The binder covers a broad surface of ribosome-binding factor A from Fervidobacterium nodosum. In the middle lie strands and loops that mix small polar side chains with hydrophobic ones. They are flanked by a charged helix near the N-terminus and a helix near the C-terminus that carries a row of leucines and isoleucines.

Target sequence: MKQEYKLKMLESEIRKVLSEALMEMKDPNIDPMKSLITISRVEVSKDKRYADVYVSVLGDEAKRKDVVNYFEQKKGYFRTYVAKNIRMYTAPELRFKEDKGIEATVRIGQLLDSIKESQKGDDNK

Starting minibinder, 82 residues: SEEAVIINLSMIADQLLNYIELGTFSKKKLKALKKEFKKQVKIAKKAGYSSELVRRLIKIIRMLIKKAQKKQDAYFARKALQ

The predicted pose of the binder on its target:
């Protein structure tokens, strides 16, 4: 199996596990915000030493910076959760980053384009 | 601005896709997504933002909310039987 495929599988697994870690976290400082927070993307370095974790916050750009800072303060909790819930030699160091919605716009634009192309194909059937 | 509405709607759609993919559901999460969607629709209406892209985003988000609601309802129905 190709190394790039393995990394993409690991990235998806870390994203899901971090999303679960957030849902299980009990902290009044973040609890009101949990429903507004999504871990939208994870990028693992080729040597698996680092994972860039992109965090989007629904509705308010100003809150996004505060949420990312909170995740950085709690990165030990998140890294421990990853280590306990994913089979790997060593858990990567987590680096939390803002998702400003630009990548979401590209992904959703691609989805909309694919629907338009599918509808063209259906019209021909 | 219309650009801001497009970014926010795109983020809502992306978060709905992530919500559906995760497979573990929270009624509060879907509620928050619906609330933010309604807010953005209201902003677009008041400002007259009616471009093709805005209309298509609203349409796809309505479909994704229906899909998310169905999956959430099935999830909690299965849990109630356990």

All structures and effects described here come from computation, with no experimental measurement. Each mutant is built on, and compared with, the best design so far, called the parent sequence. Substitutions are always in the binder.

## Mutant 1: Q15H and E36Q

Gln15, on the binder's first helix, hydrogen-bonds to target Thr38 and Ser56 and lies against Leu58. Glu36, on the second helix, touches the same leucine. Together, Q15H and E36Q make predicted binding much stronger.

His15 keeps both hydrogen bonds and adds packing against target Ile37 and Ser56, while Gln36 shifts to target Leu36. A flat ring that can also hydrogen-bond plausibly suits these strands, though either substitution could contribute. Both are carried forward.

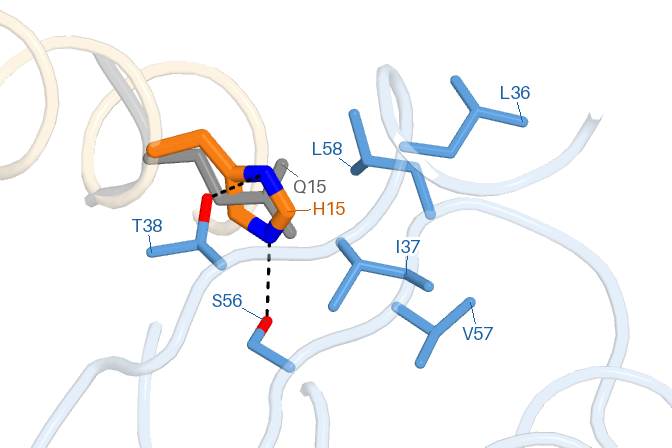
Q15H beside target Ile37, Thr38, Ser56 and Leu58, with the old side chain gray, the new one orange and target residues blue. In every panel, a dashed line is a polar contact in that particular model; the text goes by what most predictions agree on, which may be fewer bonds.

## Mutant 2: N18Y and L22W

Further along the first helix, Asn18 hydrogen-bonds to target Arg15 and touches Thr38, and Leu22 rests on target Arg15 and Lys16. Here N18Y with L22W lowers predicted binding.

Tyr18 trades the Arg15 hydrogen bond for one to the backbone of target Ser40, and Trp22 meets target Lys16 and Glu20. One or both rings may be too bulky. The parent sequence stays.

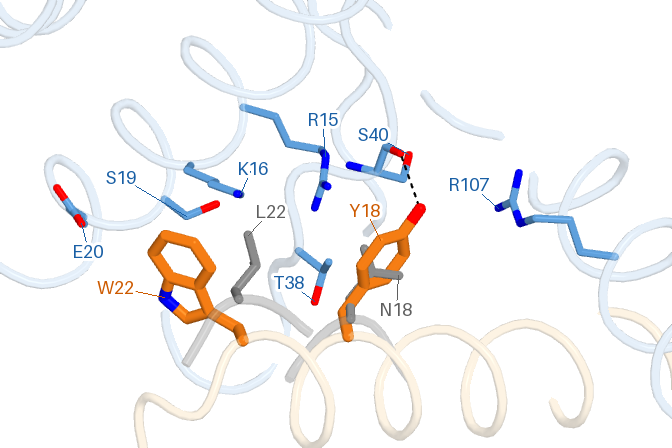
N18Y and L22W near target Arg15, Lys16, Glu20 and Ser40.

## Mutant 3: D14E and F25Y

Binder Asp14 forms a salt bridge with target Arg107, close to the like-charged Asp99. Phe25, in a binder loop, only grazes target Met23. D14E with F25Y likely leaves modelled complex formation unaffected.

Glu14 has the same attractive and repulsive neighbors, and Tyr25 remains peripheral, which probably explains the tie. Neither is kept.

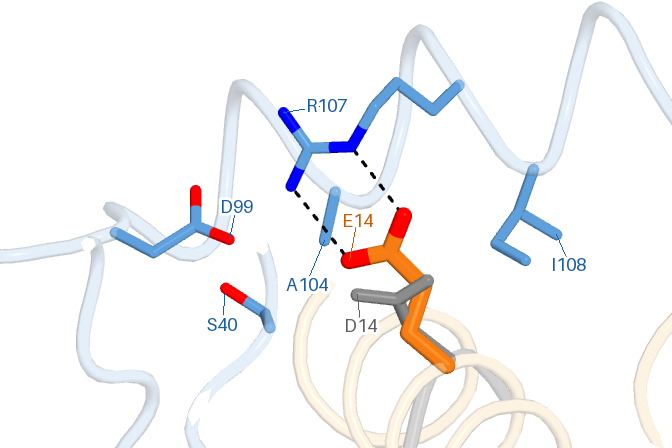
D14E with target Asp99, Ala104 and Arg107.

## Mutant 4: H15Q and L22E

Binder His15 sits among target Ile37, Thr38, Ser56 and Leu58, while Leu22 leans on target Arg15 and Lys16. The H15Q, L22E variant shows greatly reduced predicted binding and is dropped.

Gln15 retains the hydrogen bonds but packs less widely. Glu22 forms a salt bridge with target Arg15, which loses its bond to binder Asn18. The new charge pair seemingly cannot repay the lost packing.

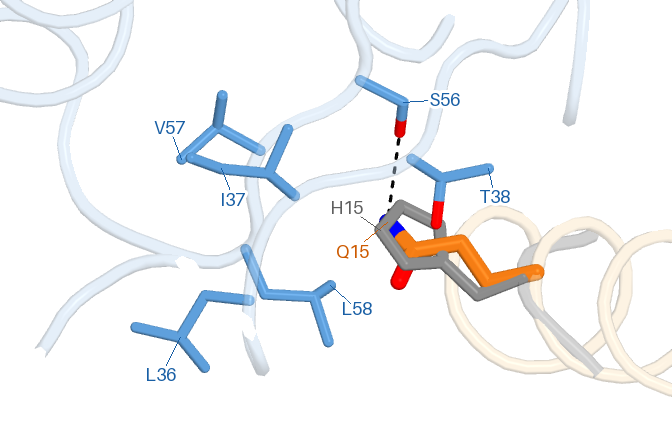
H15Q among target Ile37, Thr38, Ser56 and Leu58.

## Mutant 5: I7L and N18F

Ile7, early in the first helix, touches target Gly101, and binder Asn18 contacts target Arg15 and Thr38. When it comes to I7L with N18F, computed binding stays about where it was.

Leu7 keeps the glycine contact. Phe18 spreads over target Arg15, Thr38 and Ser40, perhaps offsetting the lost hydrogen bond and some lost packing elsewhere. Neither is adopted.

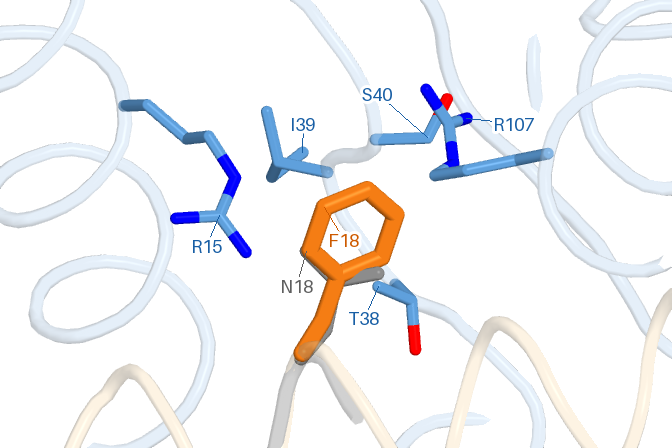
N18F next to target Arg15, Thr38 and Ser40.

## Mutant 6: I6S and I7N

Binder Ile6 just brushes target Thr105, and Ile7 lies on target Gly101. I6S with I7N makes no real difference to predicted binding.

Ser6 has no stable partner, and Asn7 only skims Thr105. These two positions appear to contribute little, and the parent sequence stands.

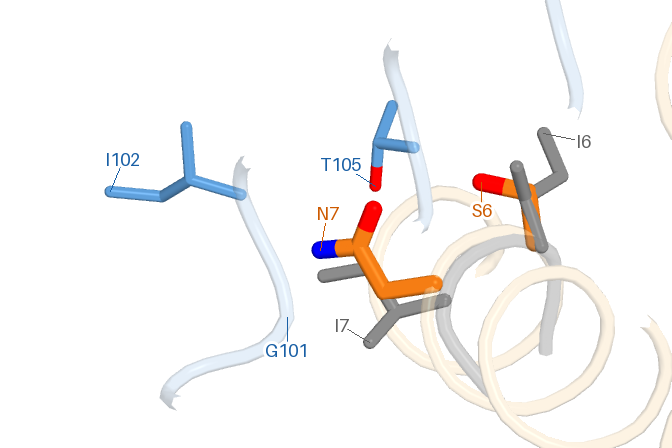
I6S and I7N near target Gly101, Ile102 and Thr105.

## Mutant 7: D14Y and H15S

Binder Asp14 pairs with target Arg107, and its neighbor His15 bonds to target Thr38 and Ser56. Here D14Y with H15S sharply lowers expected binding.

Tyr14 hydrogen-bonds to Arg107 but cannot form the salt bridge. Ser15 keeps only the Thr38 bond and is probably too small to cover the strands. Either loss could matter, and both substitutions are discarded.

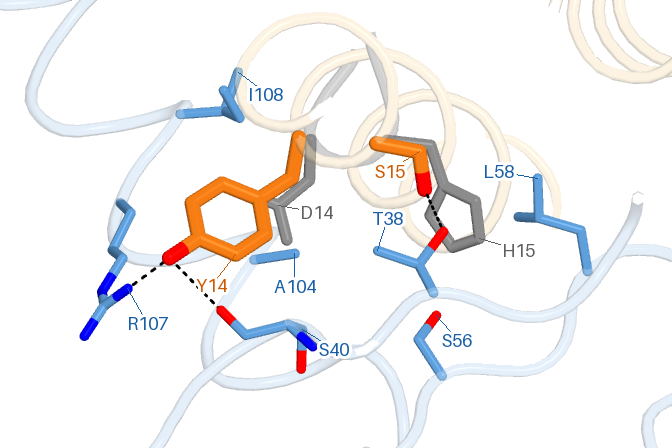
D14Y and H15S with target Thr38, Ser40, Ser56 and Arg107.

## Mutant 8: H15S and R56Y

His15 covers the target's strands, while Arg56, on the binder's third helix, bonds to the backbone of target Leu112 and lies against Lys116. H15S with R56Y is predicted to strongly disfavor complex formation.

Ser15 again holds only Thr38. Tyr56 keeps the packing and removes a like-charge pairing, but loses the backbone bond. Two large drops sharing H15S point toward the histidine's importance without isolating it. Neither is kept.

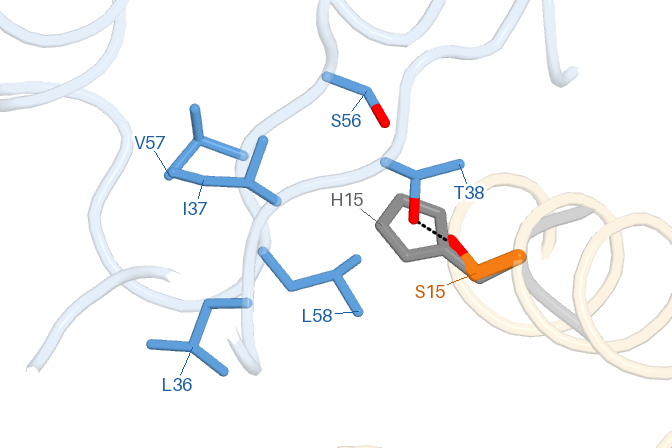
H15S facing target Ile37, Thr38, Ser56 and Leu58.

## Mutant 9: S10K and L22Y

Binder Ser10 nestles against target Ala104, Thr105 and Ile108, and Leu22 against target Arg15 and Lys16. The S10K, L22Y variant shows much weaker modelled binding and is set aside.

Lys10 loses Ala104, while Tyr22 leaves Lys16 for target Ser12 and a hydrogen bond to Arg15. Both larger side chains may fit poorly where the smaller ones sat.

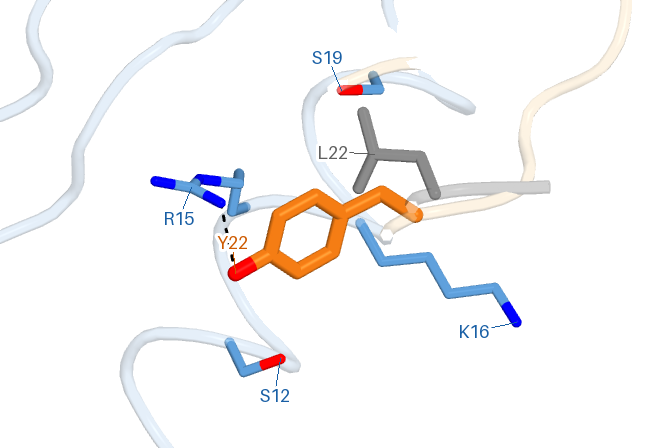
L22Y alongside target Ser12, Arg15 and Lys16.

## Mutant 10: I7Q and I60L

Binder Ile7 meets target Gly101, and Ile60, on the third helix, meets target Leu111 and Leu112. With I7Q and I60L, predicted binding stays roughly level.

Both replacements keep the same partners. Leucine presumably serves the hydrophobic patch as well as its isomer does. The parent sequence is retained.

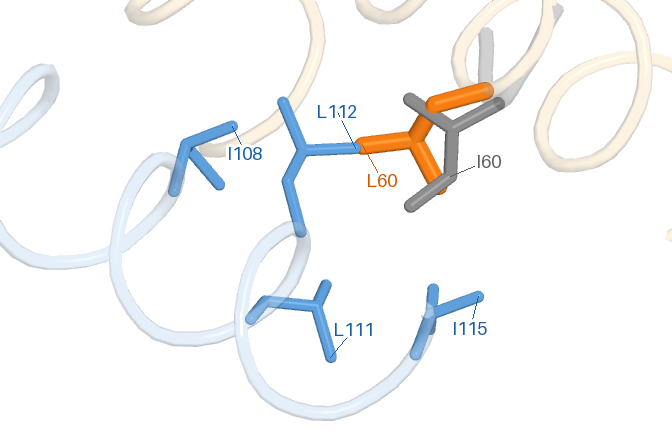
I60L against target Leu111 and Leu112.

## Mutant 11: K28S and K29E

On the second helix, Lys28 hardly reaches target Ser35. Lys29 rests on that serine and hydrogen-bonds to target Thr38 and the Ile37 backbone. K28S with K29E makes predicted binding weaker.

Ser28 remains marginal. Glu29 loses both bonds, and binder His15 also loses its bond to Thr38. The likely cause is that a carboxylate cannot donate hydrogen bonds as lysine does. Both are dropped.

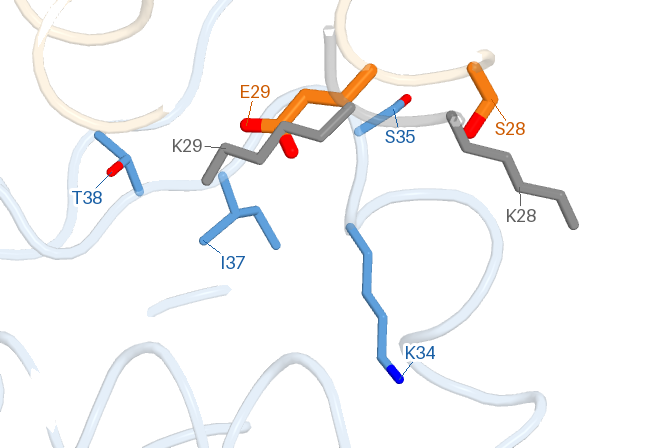
K28S and K29E near target Ser35, Ile37 and Thr38.

## Mutant 12: N18I and I60F

Binder Asn18 bonds to target Arg15 and touches Thr38, while Ile60 covers target Leu111 and Leu112. Here N18I with I60F raises computed binding.

Ile18 gives up the hydrogen bond and settles on target Thr38 and Ser40. Phe60 extends its reach to target Ile108 and Ile115. More buried nonpolar surface is a plausible reason, though the credit cannot be divided. Both join the parent sequence.

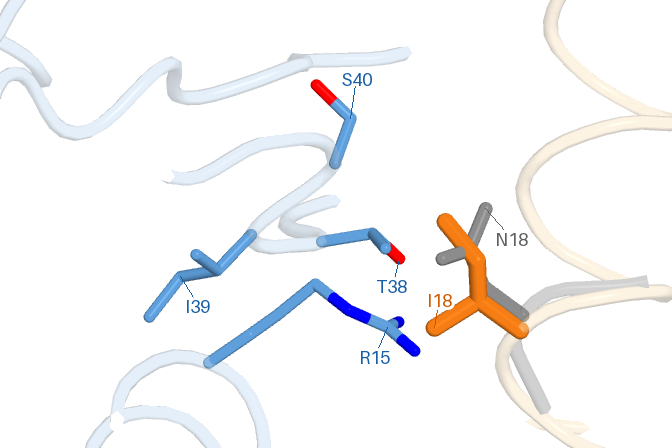
N18I with target Arg15, Thr38 and Ser40.

## Mutant 13: K29E and L33F

Binder Lys29 bonds to target Ile37 and Thr38, and Leu33, one turn along, lightly touches target Leu58. K29E with L33F likely disfavors formation of the modelled complex.

Phe33 makes fuller contact with Leu58, but Glu29 again loses both bonds, and His15 again loses its bond to Thr38. That repetition makes K29E the likelier cause. Neither is carried forward.

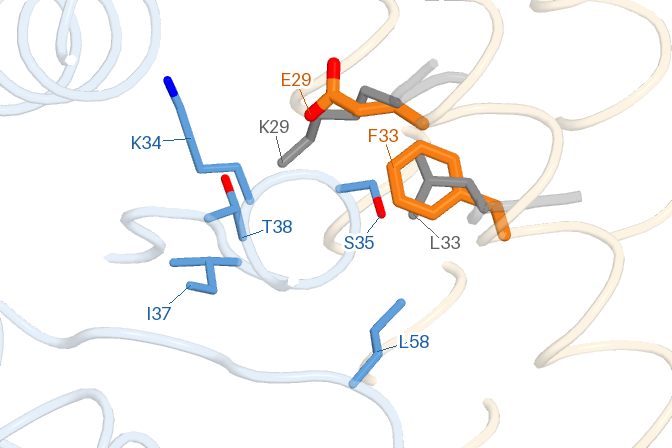
K29E and L33F beside target Ile37, Thr38 and Leu58.

## Mutant 14: L22Y and A32L

Binder Leu22 now lies on target Lys16 and Ser19, and Ala32 on target Ser35. The L22Y, A32L variant shows greatly reduced predicted binding and is discarded.

Tyr22 touches only target Arg15. Leu32 reaches target Leu36, while binder Gln36 and His15 both lose packing. Crowding near position 32 may contribute, as may a poor fit for rings at 22.

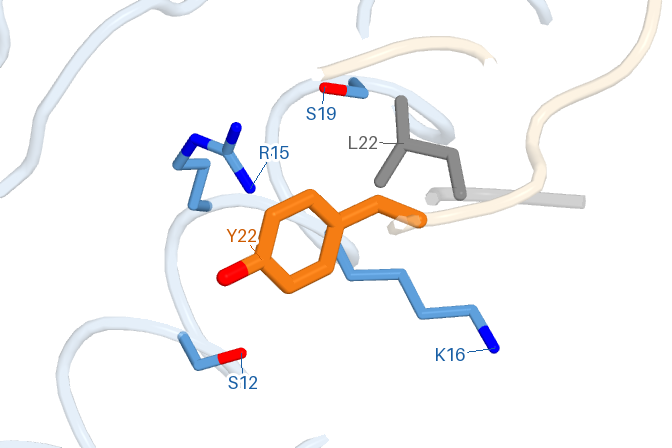
L22Y near target Arg15, Lys16 and Ser19.

## Mutant 15: I12R and L17R

On the first helix, Ile12 contacts target Leu58, and Leu17 grazes target Ile108 and Leu111. When it comes to I12R with L17R, expected binding gets worse.

Arg12 still touches Leu58, but Arg17 sits near target Arg107. Repulsion, along with the cost of putting charges in nonpolar surroundings, could explain the decline. The parent sequence stays.

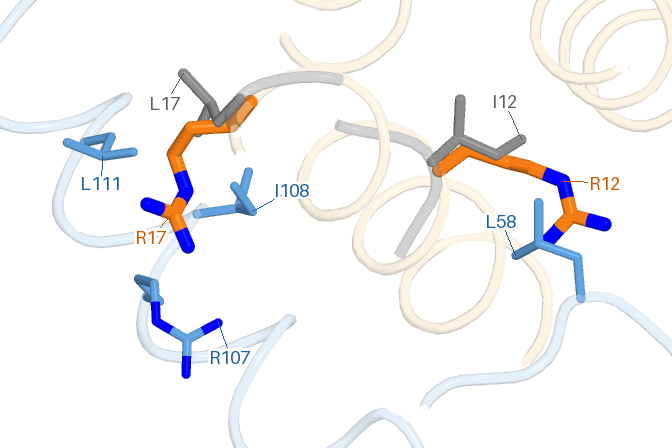
I12R and L17R with target Leu58, Arg107 and Ile108.

## Mutant 16: K29L and E52D

Binder Lys29 donates hydrogen bonds to target Ile37 and Thr38, and Glu52, on the third helix, forms a salt bridge with target Lys116. K29L with E52D makes predicted binding much weaker.

Asp52 preserves the bridge, whereas Leu29 merely touches target Ser35. This suggests that a hydrocarbon cannot stand in for lysine's amino group. Neither is kept.

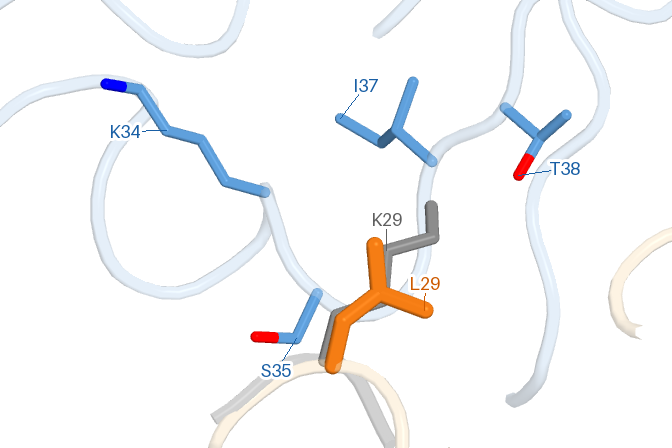
K29L next to target Ser35, Ile37 and Thr38.

## Mutant 17: T24L and L33I

Thr24, in the loop after the first helix, touches target Met23, and binder Leu33 skims target Leu58. Here T24L with L33I raises predicted binding.

Leu24 spans target Ser19, Glu20 and Met23, while Ile33 makes only glancing contacts. The longer nonpolar side chain at 24 is the likelier contributor, although it is not tested alone. Both enter the parent sequence.

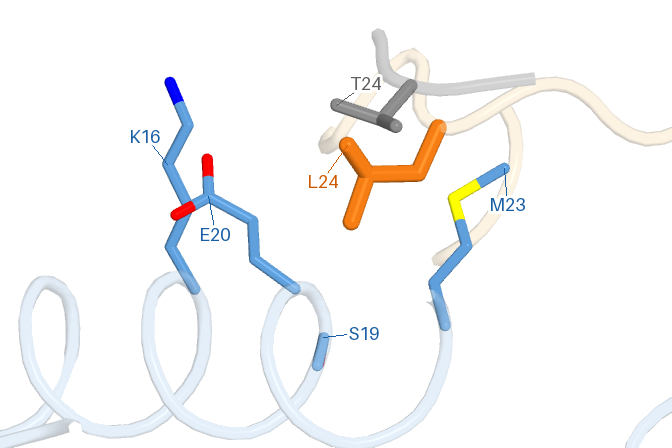
T24L against target Ser19, Glu20 and Met23.

## Mutant 18: D14E and L53K

Binder Asp14 pairs with target Arg107, and Leu53, on the third helix, scarcely meets target Leu112. D14E with L53K is expected to leave complex formation essentially unaffected.

Glu14 maintains the salt bridge, and Lys53 finds no lasting partner. Either acid seems adequate at 14. The parent sequence is unchanged.

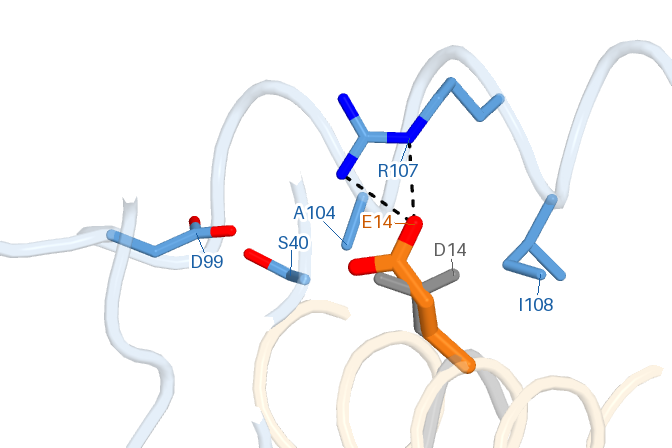
D14E among target Asp99, Ala104 and Arg107.

## Mutant 19: Q36E and F60L

Binder Gln36 touches target Leu36 and Leu58 and bonds to the Gly59 backbone. Phe60 covers target Ile108, Leu112 and Ile115. The Q36E, F60L variant shows about the same predicted binding and is not adopted.

Glu36 keeps the packing without the bond, and Leu60 sits on target Leu111 and Leu112. This tolerance hints that His15 and Ile18 mattered more than their partners in the earlier paired gains.

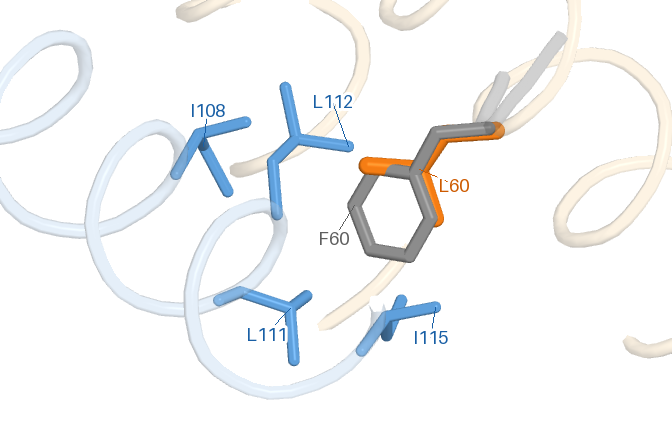
F60L with target Ile108, Leu111, Leu112 and Ile115.

## What this target wants

The best design is mutant 17, which carries Q15H, N18I, T24L, L33I, E36Q and I60F. It is predicted to bind far better than the start, with a confidently modelled interface.

Final sequence: SEEAVIINLSMIADHLLIYIELGLFSKKKLKAIKKQFKKQVKIAKKAGYSSELVRRLIKFIRMLIKKAQKKQDAYFARKALQ

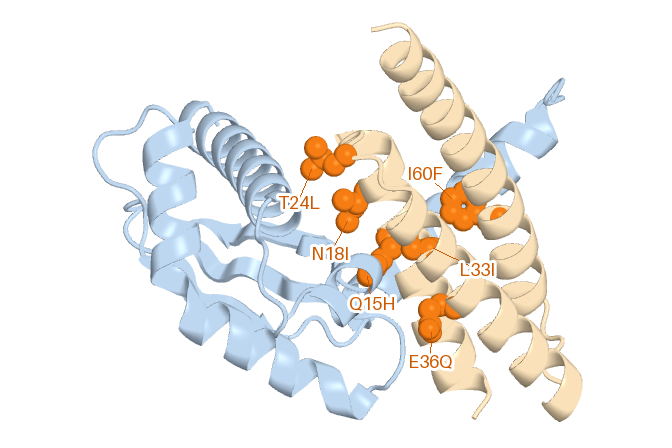
The final complex, with the target pale blue, the binder pale orange and side chains that differ from the start as orange spheres.

Because substitutions come in pairs, lessons about single positions are inferences. At the center, the predictions favor binder His15, which both packs and hydrogen-bonds on the target's strands, and Lys29, which donates bonds to target Ile37 and Thr38. Around them, they favor nonpolar binder side chains: Ile18 over the strands, Leu22 and Leu24 on the N-terminal helix, and phenylalanine or leucine at 60 against the C-terminal helix. Either acid at binder position 14 can pair with target Arg107, and binder positions 6 and 7 tolerate polar replacements.

The predictions disfavor designs with serine or glutamine at binder position 15, glutamate or leucine at 29, or an aromatic or acidic residue at 22. They also argue against putting arginines at 12 and 17, where one meets a target leucine and the other faces the positive charge of target Arg107.